# Fitting a nanobody to an archaeal cyclophilin-like protein

How does a binder cover a surface where aromatic rings, charged side chains and exposed backbone lie side by side? Rings invite nonpolar packing, but any polar group buried along with them needs a partner to replace water. An archaeal cyclophilin TM1367-like domain-containing protein poses this problem.

Target sequence: MMKIKIKVKDFEVEGELYEDVAPKTVSAIAKALPIKGIVNRWGDEIYFETDVVVDEEENSKKFVELGDITYWIPGRAICIFFGKTPISDDKIRPASAVNVIGKVKDWEKFKDVWDGKQLKYLKNDIFSNFYLND

Starting nanobody: DVQLVESGGGLVQAGGSLGLSCAASGTIYSRSRMGWYRQAPGKQREMVATSFSGSFTYYADSAKGRFTISRDNAKNTVYLQMNSLKPEDTAVYYCNYYYSNKDSGNAAYWGQGTQVTVSS

In silico complex, binder last:
Amino acid sequence: MMKIKIKVKDFEVEGELYEDVAPKTVSAIAKALPIKGIVNRWGDEIYFETDVVVDEEENSKKFVELGDITYWIPGRAICIFFGKTPISDDKIRPASAVNVIGKVKDWEKFKDVWDGKQLKYLKNDIFSNFYLND
Amino acid sequence: DVQLVESGGGLVQAGGSLGLSCAASGTIYSRSRMGWYRQAPGKQREMVATSFSGSFTYYADSAKGRFTISRDNAKNTVYLQMNSLKPEDTAVYYCNYYYSNKDSGNAAYWGQGTQVTVSS
């Protein structure tokens, strides 16, 4: 498990990436950290485009759970789910299958994150990989 | 409220082409997204093509190389050009208008759907 931090202007949350079930996706993201992104909101999902390129499905699922961190291959995007998307019924349903690569703690905090908000995706080590939200 | 007017569906032979259009009217939002979804009998609705802001356009694997989405922001209209149609493309096609902001929350509007039937 790789520890990460996700910084938004108003808050910071911790998460973990699954090196064991998504080794290529996690490795590619780790090499790209720190990652900055401009949020797009889609129901109770946020996502942002990255320069990370992964073409292989790893732990790929059509339904996700609260707090899941995912990589969406078609959009080269990191997605975080904290509730239903516009196409969800009983289960949280992404736009298409996603690599489920990790989990955030305190996923409820993302409910106040809207389109255009900046966020930073940081490796969480003991020697400070912090970046300012602005 | 947003109203959506879809057109262009119908019956076509395999290998043929159809153009779909969808115009949004009413309250128009600056950070809206428009796209096309489809639903075949017994299947879940799937995203077929979405024009995201910036440079990215999504196409489902089944649509890549055959379908082209375009958007006229001045007319708030999205188009789907469907070429080399296959019987597997038979579905109801839905236009979607989506926006999100902290004042209004999440809002998704769907067209009534237009039937596309591809005969073999």

Numbering runs sequentially along each chain, without an antibody scheme, and every mutation is in the nanobody. All structures and outcomes here are computed, with none measured. Each variant is built on the working design, the best one up to that point.

## CDR2 and CDR3 around the target's tryptophans

The first variant changes Tyr58 to Asp, Asn101 to Asp and Gly105 to Ala. Tyr58 rests on the target's Trp72 and Pro74, while the other two graze its Trp114. Which is predicted to bind more tightly, variant or working design?

The working design, by far. The variant has no reliable pose, so its contacts cannot be read. A carboxylate plausibly suits the nonpolar Trp72 patch poorly.

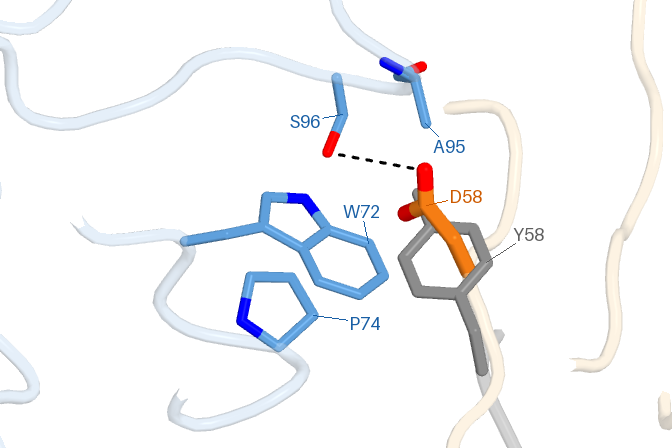
Tyr58 to Asp near the target's Trp72 and Pro74, with the old side chain gray, the new one orange and target residues blue. Dashes in these pictures mark polar contacts in a single prediction; the text follows the consensus of the predictions, so the two can differ.

Now take Tyr58 to Trp, Asn101 to Ile and Asn106 to Tyr, where Asn106 hydrogen-bonds to the backbone of the target's Gly43. Does the binder attach better?

No, it is predicted to attach far less well. Trp58 keeps the old partners, Ile101 has no lasting contact, and Tyr106 packs on the target's Arg41, Gly43 and Trp114 while bonding to its Asp44. The backbone bond is gone, which may outweigh the added packing.

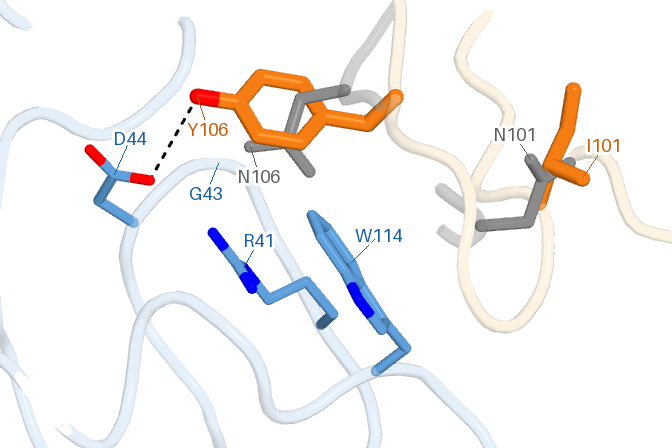
Asn106 to Tyr and Asn101 to Ile, with the target's Arg41, Gly43, Asp44 and Trp114.

Phe56 lies on the target's Trp72, Pro74 and Gly75, beside the binder's Tyr58. True or false: Phe56 to Ile, Tyr58 to Val and Asn101 to Thr together weaken predicted binding?

False; predicted binding is tighter, and this becomes the working design. Ile56 meets the target's Glu49, Trp72 and Gly75, Val58 meets its Trp72 and Ala95, and Thr101 still only grazes its Trp114. The binder's Phe52 also gains the target's Trp42. Compact, branched side chains may let CDR2 settle better, though no single mutation can take the credit.

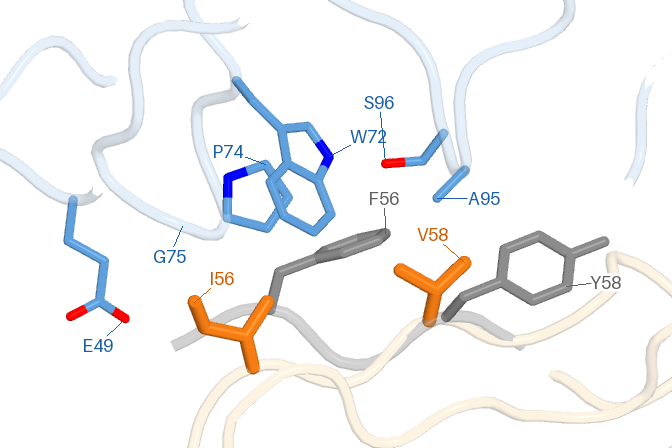
Phe56 to Ile and Tyr58 to Val near the target's Glu49, Trp72 and Ala95, with the old binder laid onto the new pose.

## CDR3 along the target's backbone

Tyr98 packs on the target's Trp42 and Pro86 and bonds to its Gly43 backbone. Ser100 bonds to the target's Arg41 backbone and Asp115. With Tyr98 to Ser, Ser100 to Asp and Gly105 to Ala, which design binds more tightly?

The prediction favors the working design. Ser98 loses steady contact, although Asp100 picks up a bond to the target's Gly43 and Ala105 packs on its Trp114. Serine is probably too short to replace the ring.

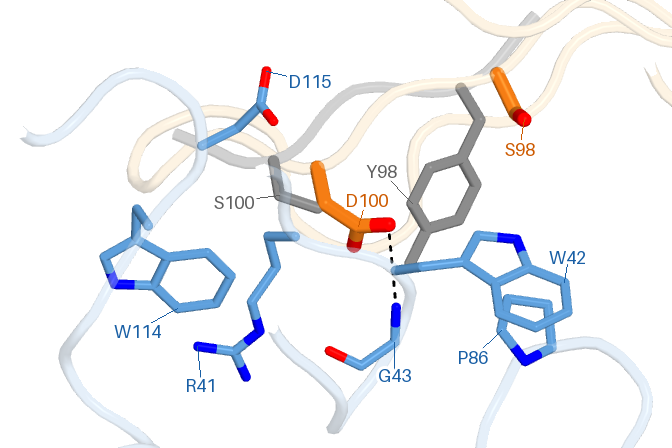
Ser100 to Asp and Tyr98 to Ser, with the target's Arg41, Trp42, Gly43 and Asp115.

Tyr98 and Asn106 both bond to the target's Gly43. Does attachment improve after Tyr98 to Glu and Asn106 to Thr?

No, the computed attachment is much poorer. Glu98 merely brushes the target's Trp42 and Pro86, and Thr106 its Trp114. Losing both backbone bonds along with the ring is a likely cause.

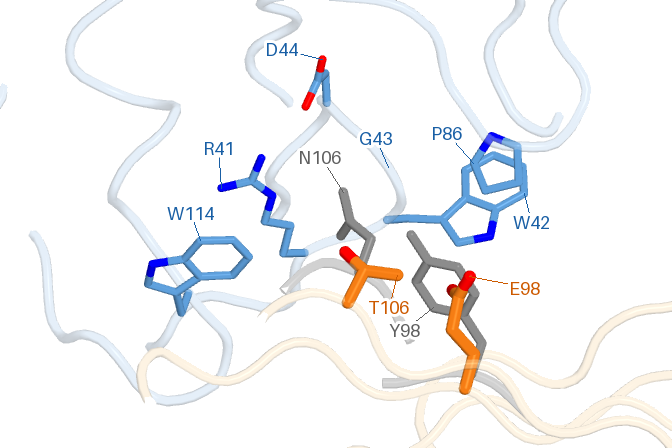
Tyr98 to Glu and Asn106 to Thr, with the target's Trp42, Gly43, Pro86 and Trp114.

## The aromatic center

Phe52 touches the target's Trp42, Tyr47, Trp72 and Ala95, whereas Tyr99 hardly reaches its Asp115. True or false: Phe52 to Leu with Tyr99 to Phe loosens binding?

True, modelled binding is weaker. The pose shifts, Leu52 keeps only the target's Tyr47, and Phe99 has no stable partner. Nonpolar character alone seems insufficient here, perhaps because a flat ring bridges the surrounding aromatics better.

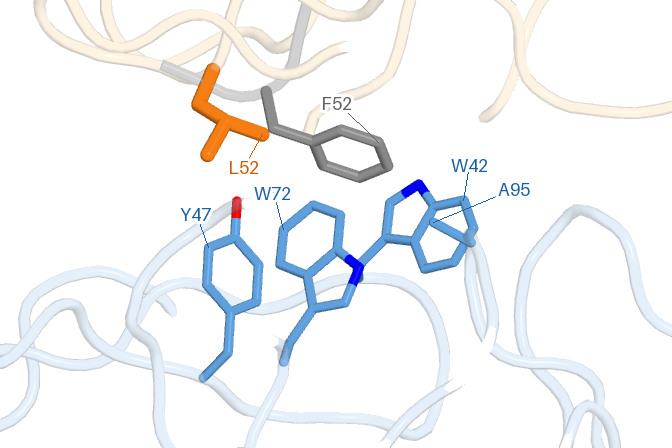
Phe52 to Leu among the target's Trp42, Tyr47, Trp72 and Ala95.

In CDR1, Tyr29 packs on the target's Asp115, and Arg33 forms a salt bridge with it and bonds to the target's Arg41 backbone. Does the working design bind more tightly, or a variant with Tyr29 to Arg, Arg33 to Trp and Phe52 to Gln?

The working design is predicted to be far tighter. Arg29 finds no partner, Trp33 lies on the target's Trp42 and Tyr47, and Gln52 bonds to its Asn40 and Tyr47. These contacts apparently cannot replace the packing of Phe52, and Trp33 may be too bulky.

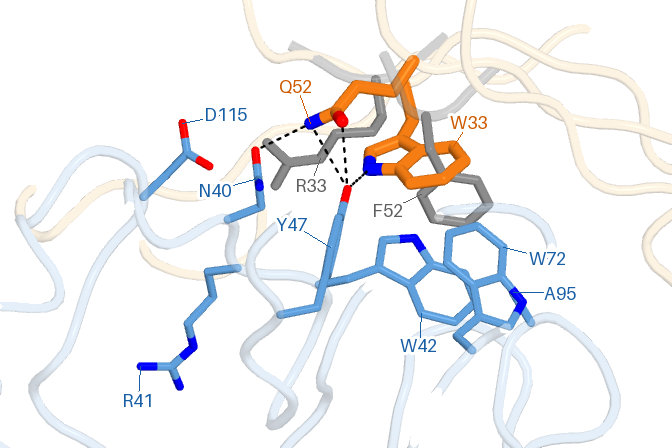
Arg33 to Trp and Phe52 to Gln, with the target's Asn40, Trp42, Tyr47 and Asp115.

Arg33, Tyr98 and Asn106 all bond to the backbone between the target's Arg41 and Gly43. Is attachment better after Arg33 to Ser, Tyr98 to Asn and Asn106 to Leu?

No, it is expected to be far worse. Ser33 skims the target's Trp42, Asn98 loses steady contact, and Leu106 packs on the target's Gly43 without bonding. Stripping so many backbone bonds at once probably unseats the loops.

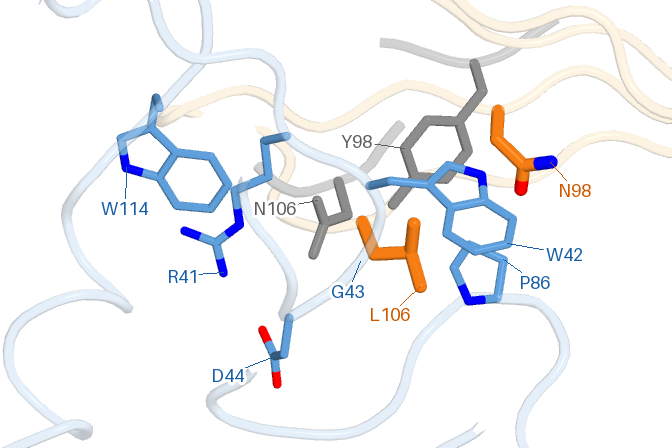
Asn106 to Leu and Tyr98 to Asn, with the target's Trp42, Gly43 and Pro86.

## CDR3 and the neighboring loops

Lys102 lies against the target's Trp114, and Asn106 against its Gly43. True or false: Lys102 to Trp with Asn106 to Phe gives a weaker binder?

True, and the predicted loss is large. No trustworthy pose emerges, so contacts offer no explanation.

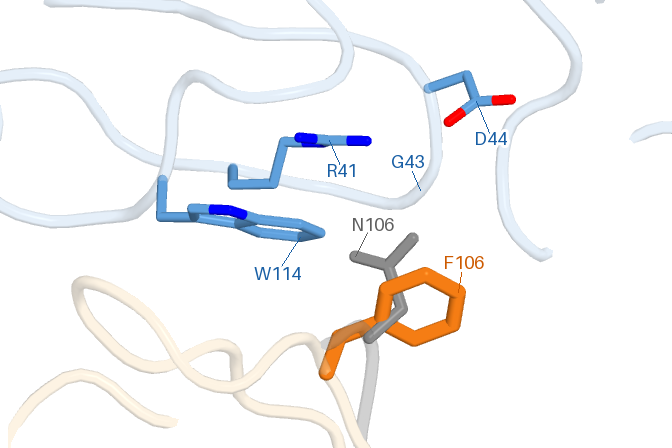
Asn106 to Phe near the target's Arg41, Gly43, Asp44 and Trp114.

Ile56 touches the target's Glu49, Trp72 and Gly75. How does a variant with Ile56 to Leu, Lys102 to Asn and Asn106 to Pro compare with the working design?

Its predicted binding is much weaker. Leu56 still covers the target's Trp72, and Asn102 bonds to its Trp114. Pro106 also packs on that tryptophan but leaves the target's Gly43, and its rigidity may distort CDR3.

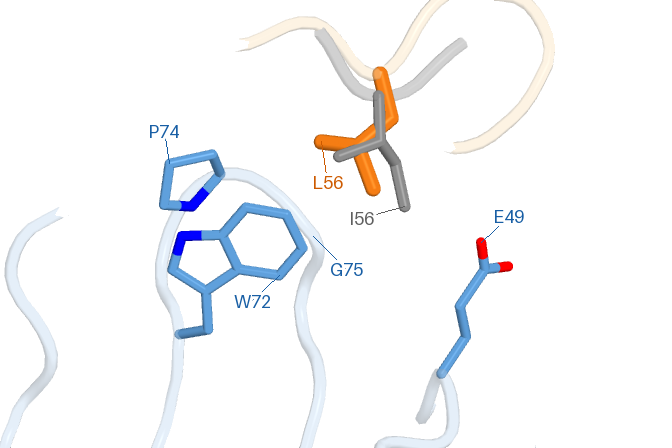
Ile56 to Leu, with the target's Glu49, Trp72, Pro74 and Gly75.

Phe52 and Tyr98 share the target's Trp42 as a partner. Do Phe52 to Met, Tyr98 to Asn and Tyr99 to Arg improve attachment?

No, the model has it attaching less well. Met52 reaches the target's Tyr47, Glu49 and Trp72 but misses its Trp42. Asn98 touches that tryptophan without the old backbone bond, and Arg99 only grazes the target's Asp115. Both replacements for the central rings seem to cover less of the nonpolar surface.

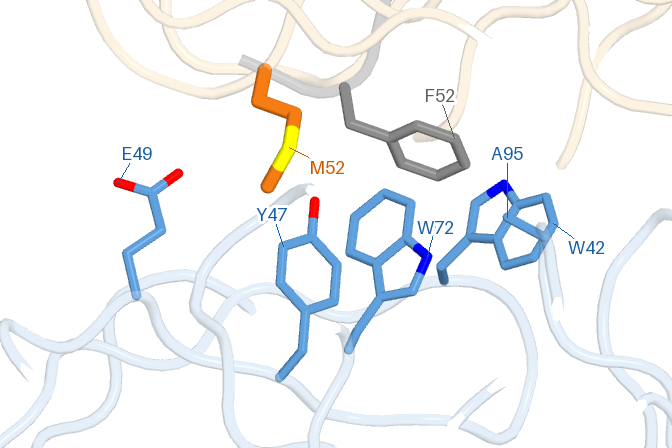
Phe52 to Met, with the target's Trp42, Tyr47, Glu49 and Trp72.

Phe52 again starts among the target's aromatics, and Asn106 on its Gly43. True or false: Phe52 to His, Tyr99 to Phe and Asn106 to His weaken binding?

True, according to the prediction. His52 turns to bond with the target's Asn40 and Asp115, His106 bonds to its Arg41, and Phe99 has no steady contact. A polar ring appears to seek polar partners and abandon the aromatic cluster.

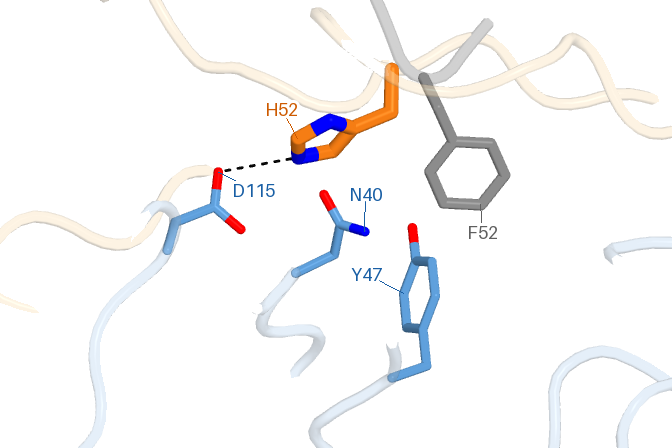
Phe52 to His near the target's Asn40, Tyr47 and Asp115, with the old binder laid onto the new pose.

Arg31 bonds to the target's Asn40 and packs on its Asp115. Set Arg31 to Ser, Tyr98 to Trp and Asn106 to Val against the working design: which binds more tightly?

The working design, by a wide computed margin. The variant has no dependable pose, so the cause is unclear, though neither new CDR3 side chain is likely to reproduce the old bonds to the target's Gly43.

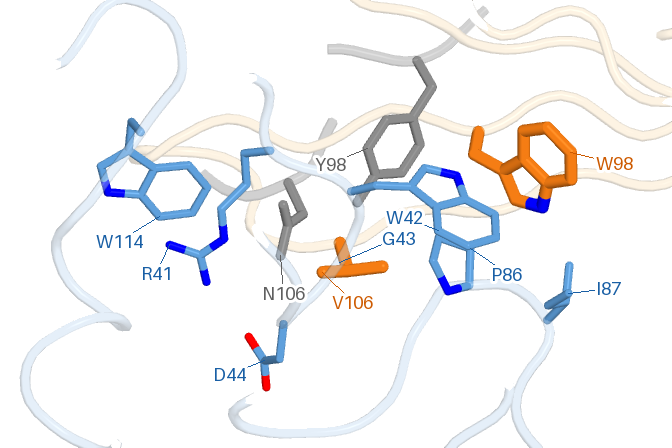
Tyr98 to Trp and Asn106 to Val, with the target's Trp42, Gly43 and Pro86.

## CDR1 and CDR2 beside Asn40 and Glu49

Arg33 holds its salt bridge to the target's Asp115, Ser53 brushes its Glu49, and Val58 packs on its Trp72 and Ala95. Does the binder attach better after Arg33 to Val, Ser53 to Asn and Val58 to Ile?

Yes, predicted attachment improves, and all three mutations enter the working design. Val33 packs on the target's Trp42, Asn53 bonds to its Asn40, and Ile58 extends the old contacts to its Pro74 and Ser96. Closer packing and the new bond may outweigh losing the salt bridge and the backbone bonds that Arg33, Ser100 and Asn106 made to the target's Arg41 and Gly43.

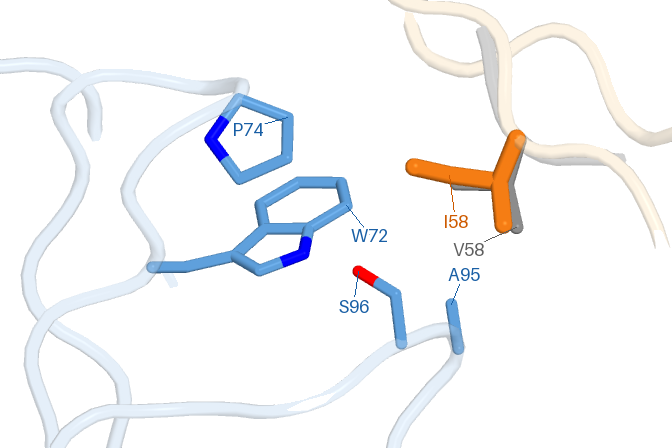
Val58 to Ile, with the target's Trp72, Pro74, Ala95 and Ser96.

Neither Tyr29 nor Ser55 now touches the target steadily. True or false: Tyr29 to Arg with Ser55 to Arg weakens binding?

False; binding is predicted to tighten, and both mutations are kept. Arg55 packs against the target's Glu49 and forms a salt bridge with it, while Arg29 makes no lasting contact. The new charge pair is the likelier cause, although it is not tested alone.

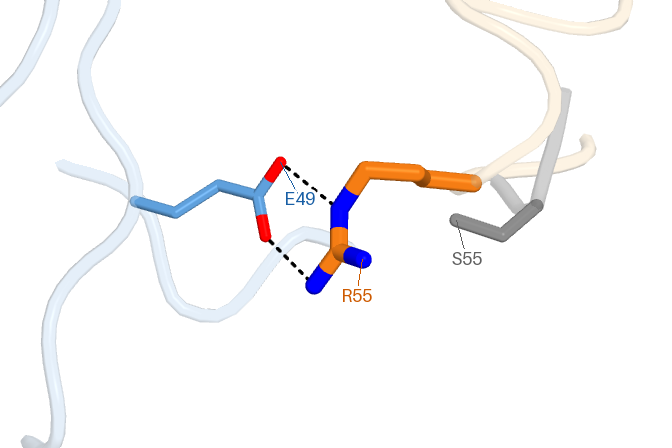
Ser55 to Arg beside the target's Glu49.

Val33 sits on the target's Trp42, Asn53 bonds to its Asn40, and Thr101 grazes its Trp114. Which binds more tightly, the working design or a variant with Val33 to Tyr, Asn53 to Ala and Thr101 to Trp?

The prediction strongly favors the working design. Tyr33 contacts the target's Arg41, Trp42 and Tyr47, and Trp101 its Asp115, but Ala53 loses the hydrogen bond, and Ser100 loses its bonds to that aspartate. The large rings may push CDR3 out of place.

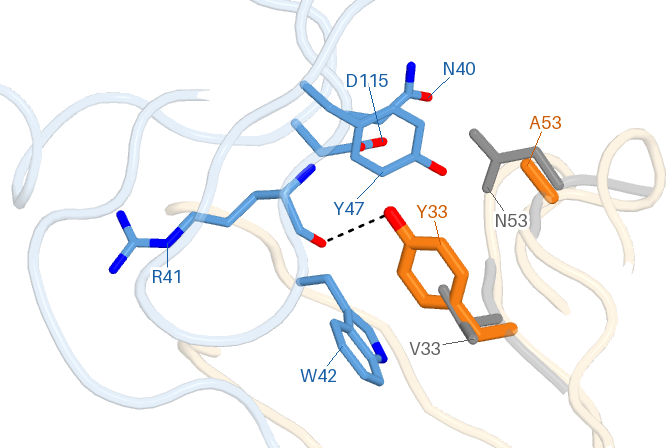
Val33 to Tyr and Asn53 to Ala, with the target's Asn40, Arg41, Trp42 and Tyr47.

## The whole interface

The best design carries Tyr29 to Arg, Arg33 to Val, Ser53 to Asn, Ser55 to Arg, Phe56 to Ile, Tyr58 to Ile and Asn101 to Thr. It is predicted to bind far better than the start, with a confidently modelled interface.

Final nanobody: DVQLVESGGGLVQAGGSLGLSCAASGTIRSRSVMGWYRQAPGKQREMVATSFNGRITIYADSAKGRFTISRDNAKNTVYLQMNSLKPEDTAVYYCNYYYSTKDSGNAAYWGQGTQVTVSS

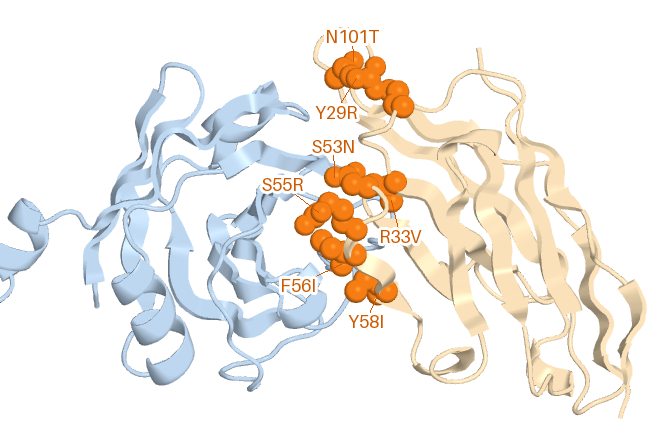
The final complex, with the target pale blue, the binder pale orange and the side chains that differ from the start as orange spheres.

What does this target want? The predictions favor Phe52 among the target's Trp42, Tyr47 and Trp72, and Tyr98 on its Trp42 and Pro86, bonded to its Gly43 backbone. Around these rings they favor branched nonpolar side chains, with Val33 on the target's Trp42 and Ile56 and Ile58 on its Trp72 patch. Polar groups fit where they have partners: Arg31 and Asn53 with the target's Asn40, Arg55 with its Glu49, and Ser100 with its Asp115.

The predictions disfavor replacing Phe52 or Tyr98, putting large rings at position 33, and using Asp or Trp at 58. Every variant that replaces Asn106 also fares worse, even though its backbone bond is absent from the final design. Because mutations come in groups, these preferences are inferences from recurring patterns.